# Side-chain edits in a minibinder against a putative cellulose-binding protein

The binder covered a long helical face of a putative cellulose-binding protein from Thermomicrobium. This surface mixed aliphatic side chains with a tryptophan, a histidine and a phenylalanine, and included several arginines. The binder was a three-helix design of 92 residues.

Target sequence: MLLSEAIVRRMEKVAQLSCQVRELWAVSSELVAAHRAALARFAQGEQAIAARRETVEAEGDQARALRETVRQQTEQLRATVEEHARPIAE

Starting binder sequence: DKLRELERADRRLYRKEDRVGDRFEEADPDDFEDAVEEILDFFREEIDLFEGFIDLLESQPPSEDVQEDIELYRAFVRLFKRMIDKIEDLLD

Predicted structure:
């Protein structure tokens, strides 16, 4: 294998892996943002829950919506893995 | 006290997130594996933080909202573990 061919193949492999890792990183960033929303609700809720049950209920609704988002993102991760495997299976 | 400890860890990881992401986006092919290893370390630290929050939530009076948050953080832990496994397989 020529040196230039080996360099090109390494660059192509890194680019493909970078795309997959970037997708996983984006999911992780969404999960971290969701965690921060939950943390903010928890910290505020300790102060206002006794007086502001409506606020706590709204935050609970947000947590339920987030669980559905997490479920959907799990399915997207599985699909992403399957898409990456297809070029190799050729 | 426990919450304050966890909040400090969360702020440190929040700033680390930007640095780790920037290093990955700026990495050339020679630095790629090191940048990915930093992502893996970040994911492991997030798991530790989430498990700490689960412990804190389990110390609260039981309620439907508390239990829903516990399940949310457990789902986060599972997803981060799957992402770690997947990235480790890609580097193999």
């Amino acid at each position: 294998m020529l040196l230039s061919e080996a360099i090109v193949r390494r660059m192509e492999k890194v680019a493909q892996l970078s795309c997959q890792v970037r997708e996983l990183w984006a999911v992780s960033s969404e999960l971290v943002a969701a965690h921060r929303a939950a943390l903010a609700r928890f910290a505020q809720g300790e102060q206002a829950i006794a007086a502001r049950r409506e606020t706590v209920e709204a935050e609970g609704d947000q947590a339920r919506a987030l669980r559905e988002t997490v479920r959907q993102q799990t399915e997207q991760l599985r699909a992403t893995v399957e898409e990456h495997a297809r070029p190799i299976a050729e | 006290d426990k919450l304050r400890e966890l909040e400090r860890a969360d702020r440190r990881l929040y700033r680390k997130e930007d640095r780790v992401g920037d290093r990955f986006e700026e990495a050339d092919p020679d630095d790629f594996e090191d940048a990915v290893e930093e992502i893996l370390d970040f994911f492991r630290e997030e798991i530790d933080l989430f498990e700490g929050f689960i412990d804190l939530l389990e110390s609260q009076p039981p309620s439907e909202d508390v239990q829903e948050d516990i399940e949310l953080y457990r789902a986060f832990v599972r997803l981060f573990k799957r992402m770690i496994d997947k990235i480790e397989d890609l580097l193999d």

All structures and outcomes below were computed, and none was verified by experiment. Each mutant was made from the best design so far and compared with it. Edits always refer to the binder.

## F50M

Binder F50, in helix 2, rested against target H35. Replacing it with methionine reduced predicted binding. The mutant could not be placed reliably on the target, so its contacts were unknown. A flexible methionine may cover the histidine ring less well than a flat aromatic group.

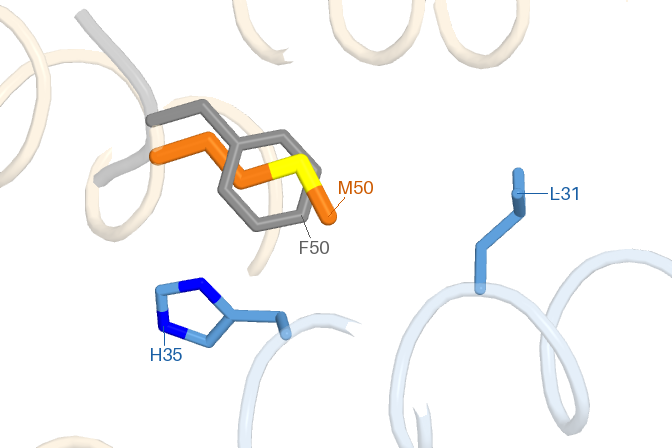
F50M near target L31 and H35, with the old side chain gray, the new one orange and target residues blue. Only one of the repeated predictions is pictured each time, with dashes for its possible hydrogen bonds; some don't hold up in repeat predictions, and the text doesn't count them.

## I39W

In helix 2, I39 lay against target W25. Tryptophan in its place was strongly disfavored by the calculation, and no dependable pose emerged. Binder E17, V20, F42 and F43 already surrounded W25, probably leaving little room for a large ring.

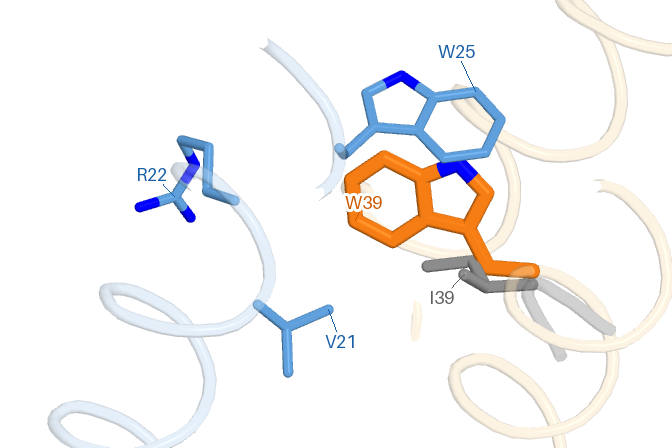
I39W, laid onto the earlier design's pose, with target V21, R22 and W25.

## V20L

V20 touched target W25 from helix 1. The leucine mutant was inferior by the score. Its position on the target was uncertain, but the added carbon and different branching may have disturbed a close fit around the tryptophan.

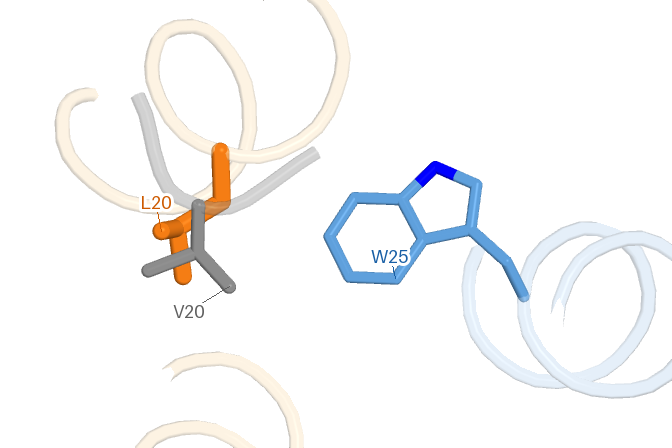
V20L beside target W25.

## L3V

L3, near the start of helix 1, contacted target F42. Shortening it to valine was predicted to be deleterious and left the binding mode unresolved. Valine may reach the ring less easily, and its branch next to the backbone suits a helix less well.

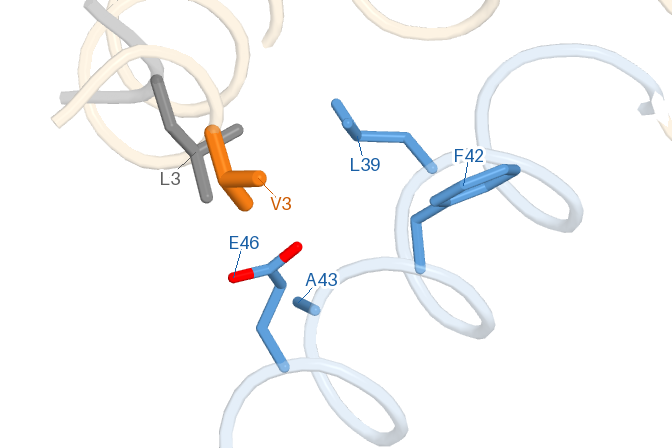
L3V with target L39, F42, A43 and E46.

## K86F

K86, in helix 3, leaned on target L24. With phenylalanine there, predicted binding fell sharply, and no trustworthy complex was obtained. Lysine can offer its carbon chain to a leucine while keeping its charge in water, a role that a rigid, nonpolar ring may have been unable to fill.

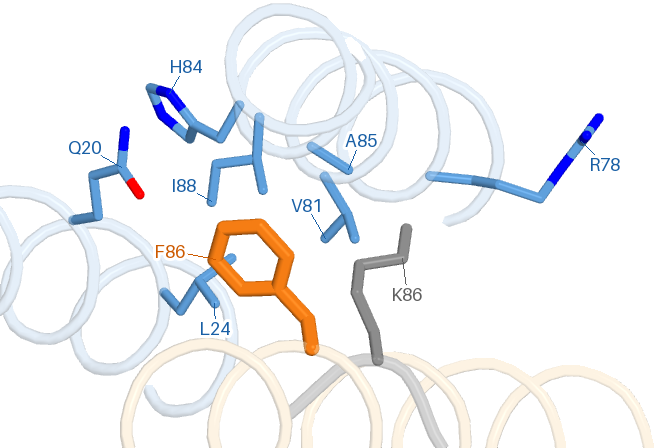
K86F with target residues including Q20, L24, V81 and H84.

## D10I

D10, in helix 1, made a hydrogen bond to target H35 and a salt bridge with R36, and also touched L39. The calculation disfavored isoleucine at this position. The pose was too uncertain to interpret, although a hydrocarbon side chain could have made neither polar interaction.

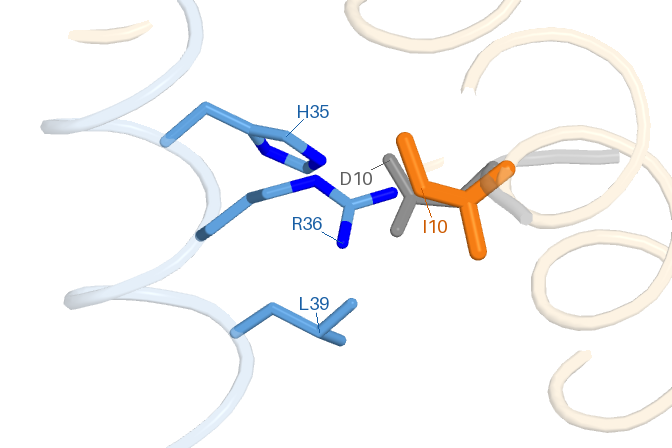
D10I, laid onto the earlier design's pose, with target H35, R36 and L39.

## Y73L

From helix 3, Y73 both pressed against target H35 and hydrogen-bonded to it. The change to leucine was predicted to be highly deleterious, and the model found no convincing arrangement of the two chains. Losing the ring and the hydroxyl together probably weakened recognition of the histidine.

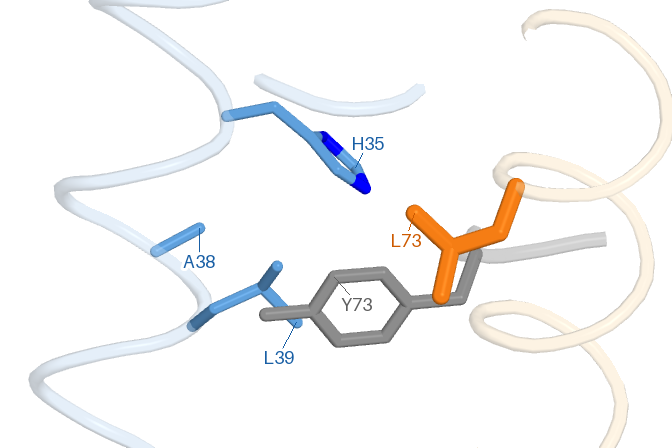
Y73L with target H35, A38 and L39.

## F32I

F32, early in helix 2, contacted target V14, L17 and S18. Isoleucine here improved predicted binding. I32 touched only L17 in this model, while the backbone of binder P29 gained a hydrogen bond to target R10. The smaller side chain may have let this end of the binder settle more favorably. F32I was carried forward.

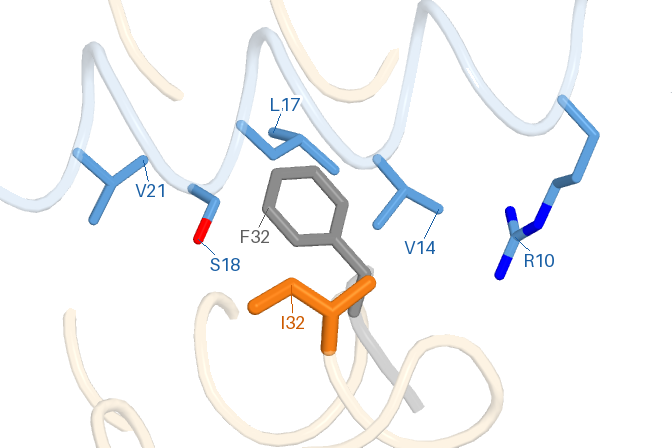
F32I with target R10, V14, L17, S18 and V21.

## Q60R

Q60, in the loop after helix 2, lay on target F42. The arginine mutant was superior by the score. R60 kept that contact and added a salt bridge with target E46, which binder L3 now also touched. Arginine probably suited the site because its long chain could cover the ring while its charge reached the glutamate. Q60R joined F32I in the best design so far.

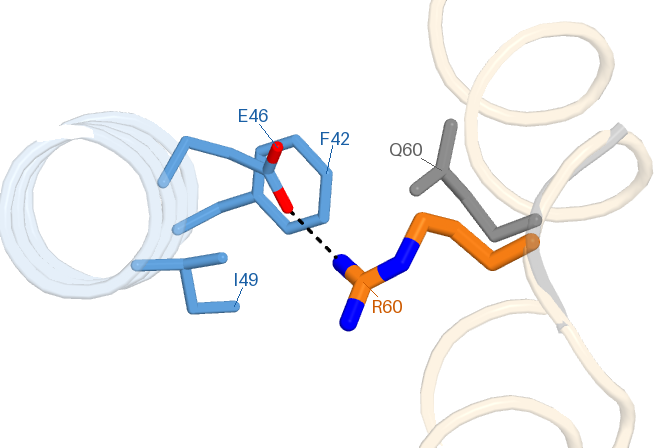
Q60R with target F42, E46 and I49.

## L3I+I32K+F43Y

In the best design so far, L3 contacted target F42, A43 and E46, I32 contacted V14 and L17, and F43 of helix 2 contacted W25 and S28. Changing them to isoleucine, lysine and tyrosine, respectively, greatly reduced predicted binding.

I3 lost target E46, and K32 left L17 and brought its positive charge near target R22. Y43 kept its contacts and added a hydrogen bond to S28. Elsewhere, binder D10 lost its bond to target H35, and binder P29 parted from R10 and V14. Charge repulsion was a plausible cause, but the three edits were not tested separately.

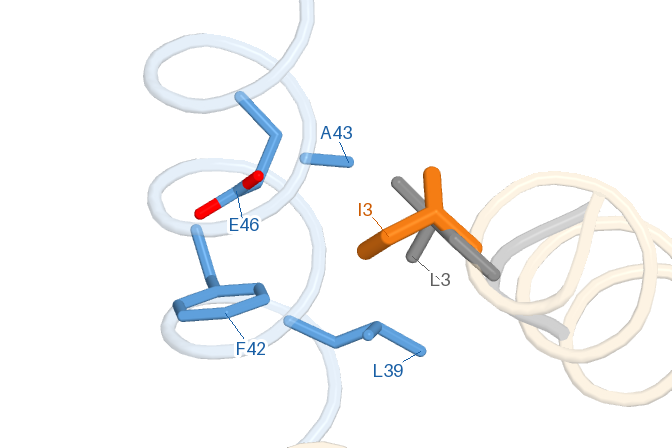
The L3I edit of this mutant, with target L39, F42, A43 and E46.

## L90K

L90, near the end of helix 3, touched target Q16, L17 and Q20. Lysine was disfavored by the calculation. K90 retained only Q20, while binder P29 lost target V14 and binder K86 lost L24. A long, charged side chain may have fitted poorly beside the nonpolar L17 and loosened this end of the interface.

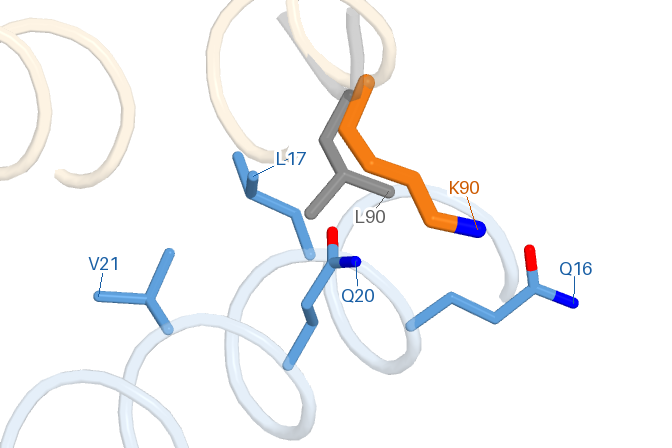
L90K with target Q16, L17, Q20 and V21.

## D10W

D10 still held target H35 by a hydrogen bond and R36 by a salt bridge, and lay against L39. The tryptophan mutant was far inferior by the score. W10 touched all three residues and hydrogen-bonded to the backbone of target V32, but both original polar interactions were gone. Contacts also shifted elsewhere, with binder P29 again losing target R10 and V14. Together with D10I, this suggested that nonpolar bulk could not replace the carboxylate.

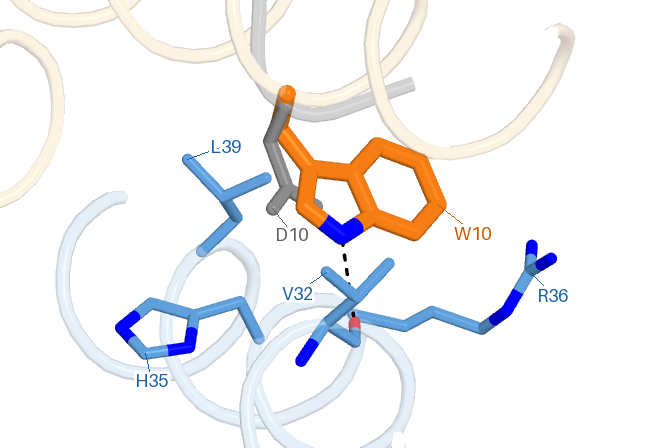
D10W, with the old binder laid onto the new pose, near target V32, H35, R36 and L39.

## E25D+V36L+I39F

E25, in helix 1, formed a salt bridge with target R22, while V36 and I39, in helix 2, contacted target V21 and W25, respectively. Shortening the acid and enlarging both nonpolar residues was predicted to be strongly deleterious. No reliable pose was available, and no single edit could be blamed. Crowding at W25 would be consistent with I39W, though aspartate may also have fallen short of R22.

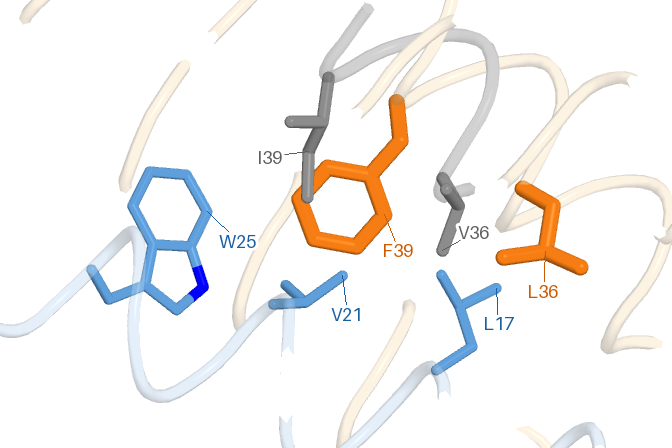
The I39F and V36L edits with target L17, V21 and W25.

## E7I+E33Y+M83I

E7, in helix 1, only grazed target L39 and A43. E33, in helix 2, formed salt bridges with target R10 and K13, and M83, in helix 3, spanned L24, V27 and S28. The calculation heavily disfavored the three edits together.

I7 settled onto L39, Y33 traded both salt bridges for a contact with L17, and I83 reached only L24. The lost charge pairing and the shorter reach at position 83 may both have contributed, but their effects could not be separated.

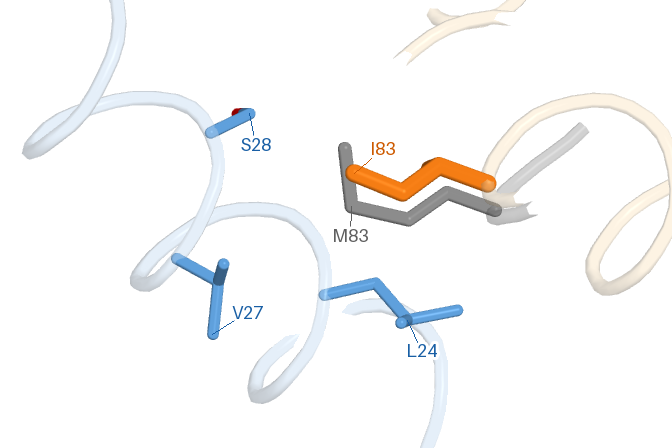
The M83I edit of this mutant, with target L24, V27 and S28.

## L90P

L90 remained in contact with target Q16, L17 and Q20. With proline in its place, predicted binding was much reduced. P90 merely brushed K13 and Q20. Binder P29 lost target R10 and V14, and binder E33 lost its salt bridge with K13. Proline lacks the backbone hydrogen needed for helical bonding and may have distorted the end of helix 3.

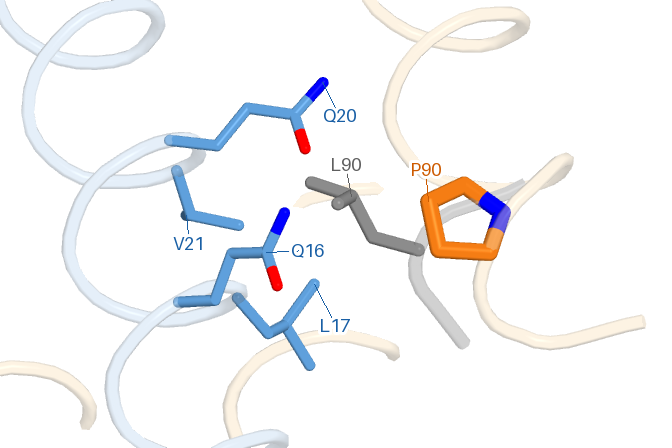
L90P with target Q16, L17, Q20 and V21.

## F53W

F53, in helix 2, sat against target L39 and F42. Enlarging it to tryptophan gave a mutant markedly inferior by the score. W53 kept both contacts and added H35, so the contacts alone did not explain the result. The larger ring may have strained the surrounding packing.

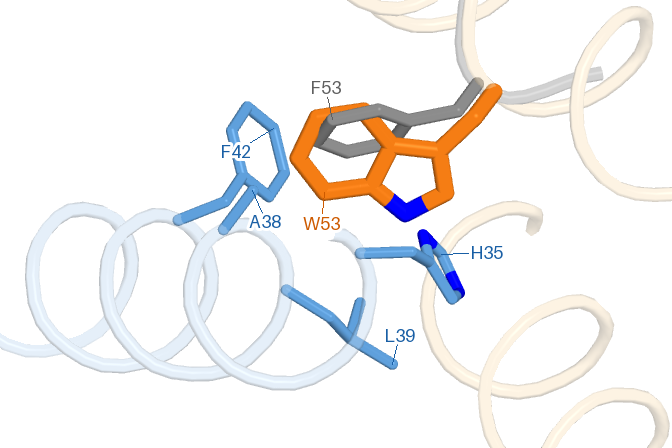
F53W with target H35, A38, L39 and F42.

## E46W+F76L+L90A

Binder E46, in helix 2, touched target V32. In helix 3, F76 contacted target L31 and H35, and L90 contacted Q16, L17 and Q20. Tryptophan, leucine and alanine at these respective positions were together predicted to be beneficial.

W46 covered both V32 and H35, L76 kept the contacts of the phenylalanine, and A90 only skimmed K13, L17 and Q20. Binder E33 lost its salt bridge with target K13, and binder L49 lost H35. Replacing a charge beside V32 with an aromatic ring may have helped, but no mutant isolated that edit. Unlike lysine and proline, alanine is both uncharged and helix-friendly, which may explain why it was accommodated. All three edits were kept.

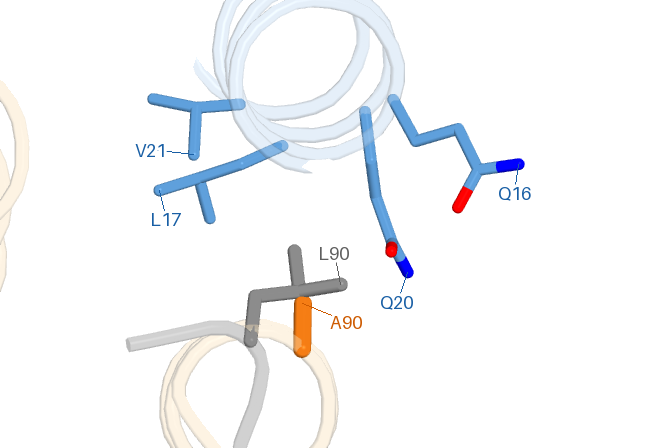
The L90A edit of this mutant, with target Q16, L17, Q20 and V21.

## The resulting design

The best design overall carried F32I+E46W+Q60R+F76L+L90A. It was far superior to the starting design by the score, and its interface was predicted with confidence.

Final binder sequence: DKLRELERADRRLYRKEDRVGDRFEEADPDDIEDAVEEILDFFREWIDLFEGFIDLLESRPPSEDVQEDIELYRALVRLFKRMIDKIEDALD

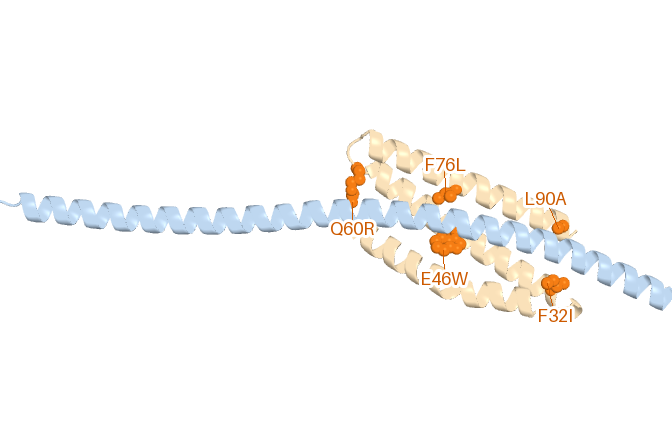
The whole final complex, with the target pale blue, the binder pale orange and the side chains that differ from the start as orange spheres.

## What the predictions favored on this target

The predictions favored close-fitting nonpolar side chains around target W25, H35 and F42. At W25, they preferred the modest V20 and I39 of the binder, alongside its F42 and F43. At H35, they preferred aromatic F50 and hydrogen-bonding Y73, joined in the final design by W46. Target F42 was covered by binder L3, F53, L56, L57 and R60. Isoleucine was preferred to phenylalanine at binder position 32, facing target V14 and L17, while helix 3 supplied L76, L79, F80, M83 and I87 along the stretch from target V21 to L31.

Charged residues were favored where they met a partner: binder D10 at target H35 and R36, and binder R60 at target E46. Binder E25 and E33 paired with target R22 and R10, although they were edited only in combinations.

The calculations argued against larger side chains at binder positions 20, 39 and 53, nonpolar replacements for D10, phenylalanine at 86, and lysine or proline at 90. They also disfavored valine at 3, methionine at 50 and leucine at 73, and, less certainly, a positive charge near target R22. Shape and charge complementarity appeared to matter more for predicted binding than added bulk.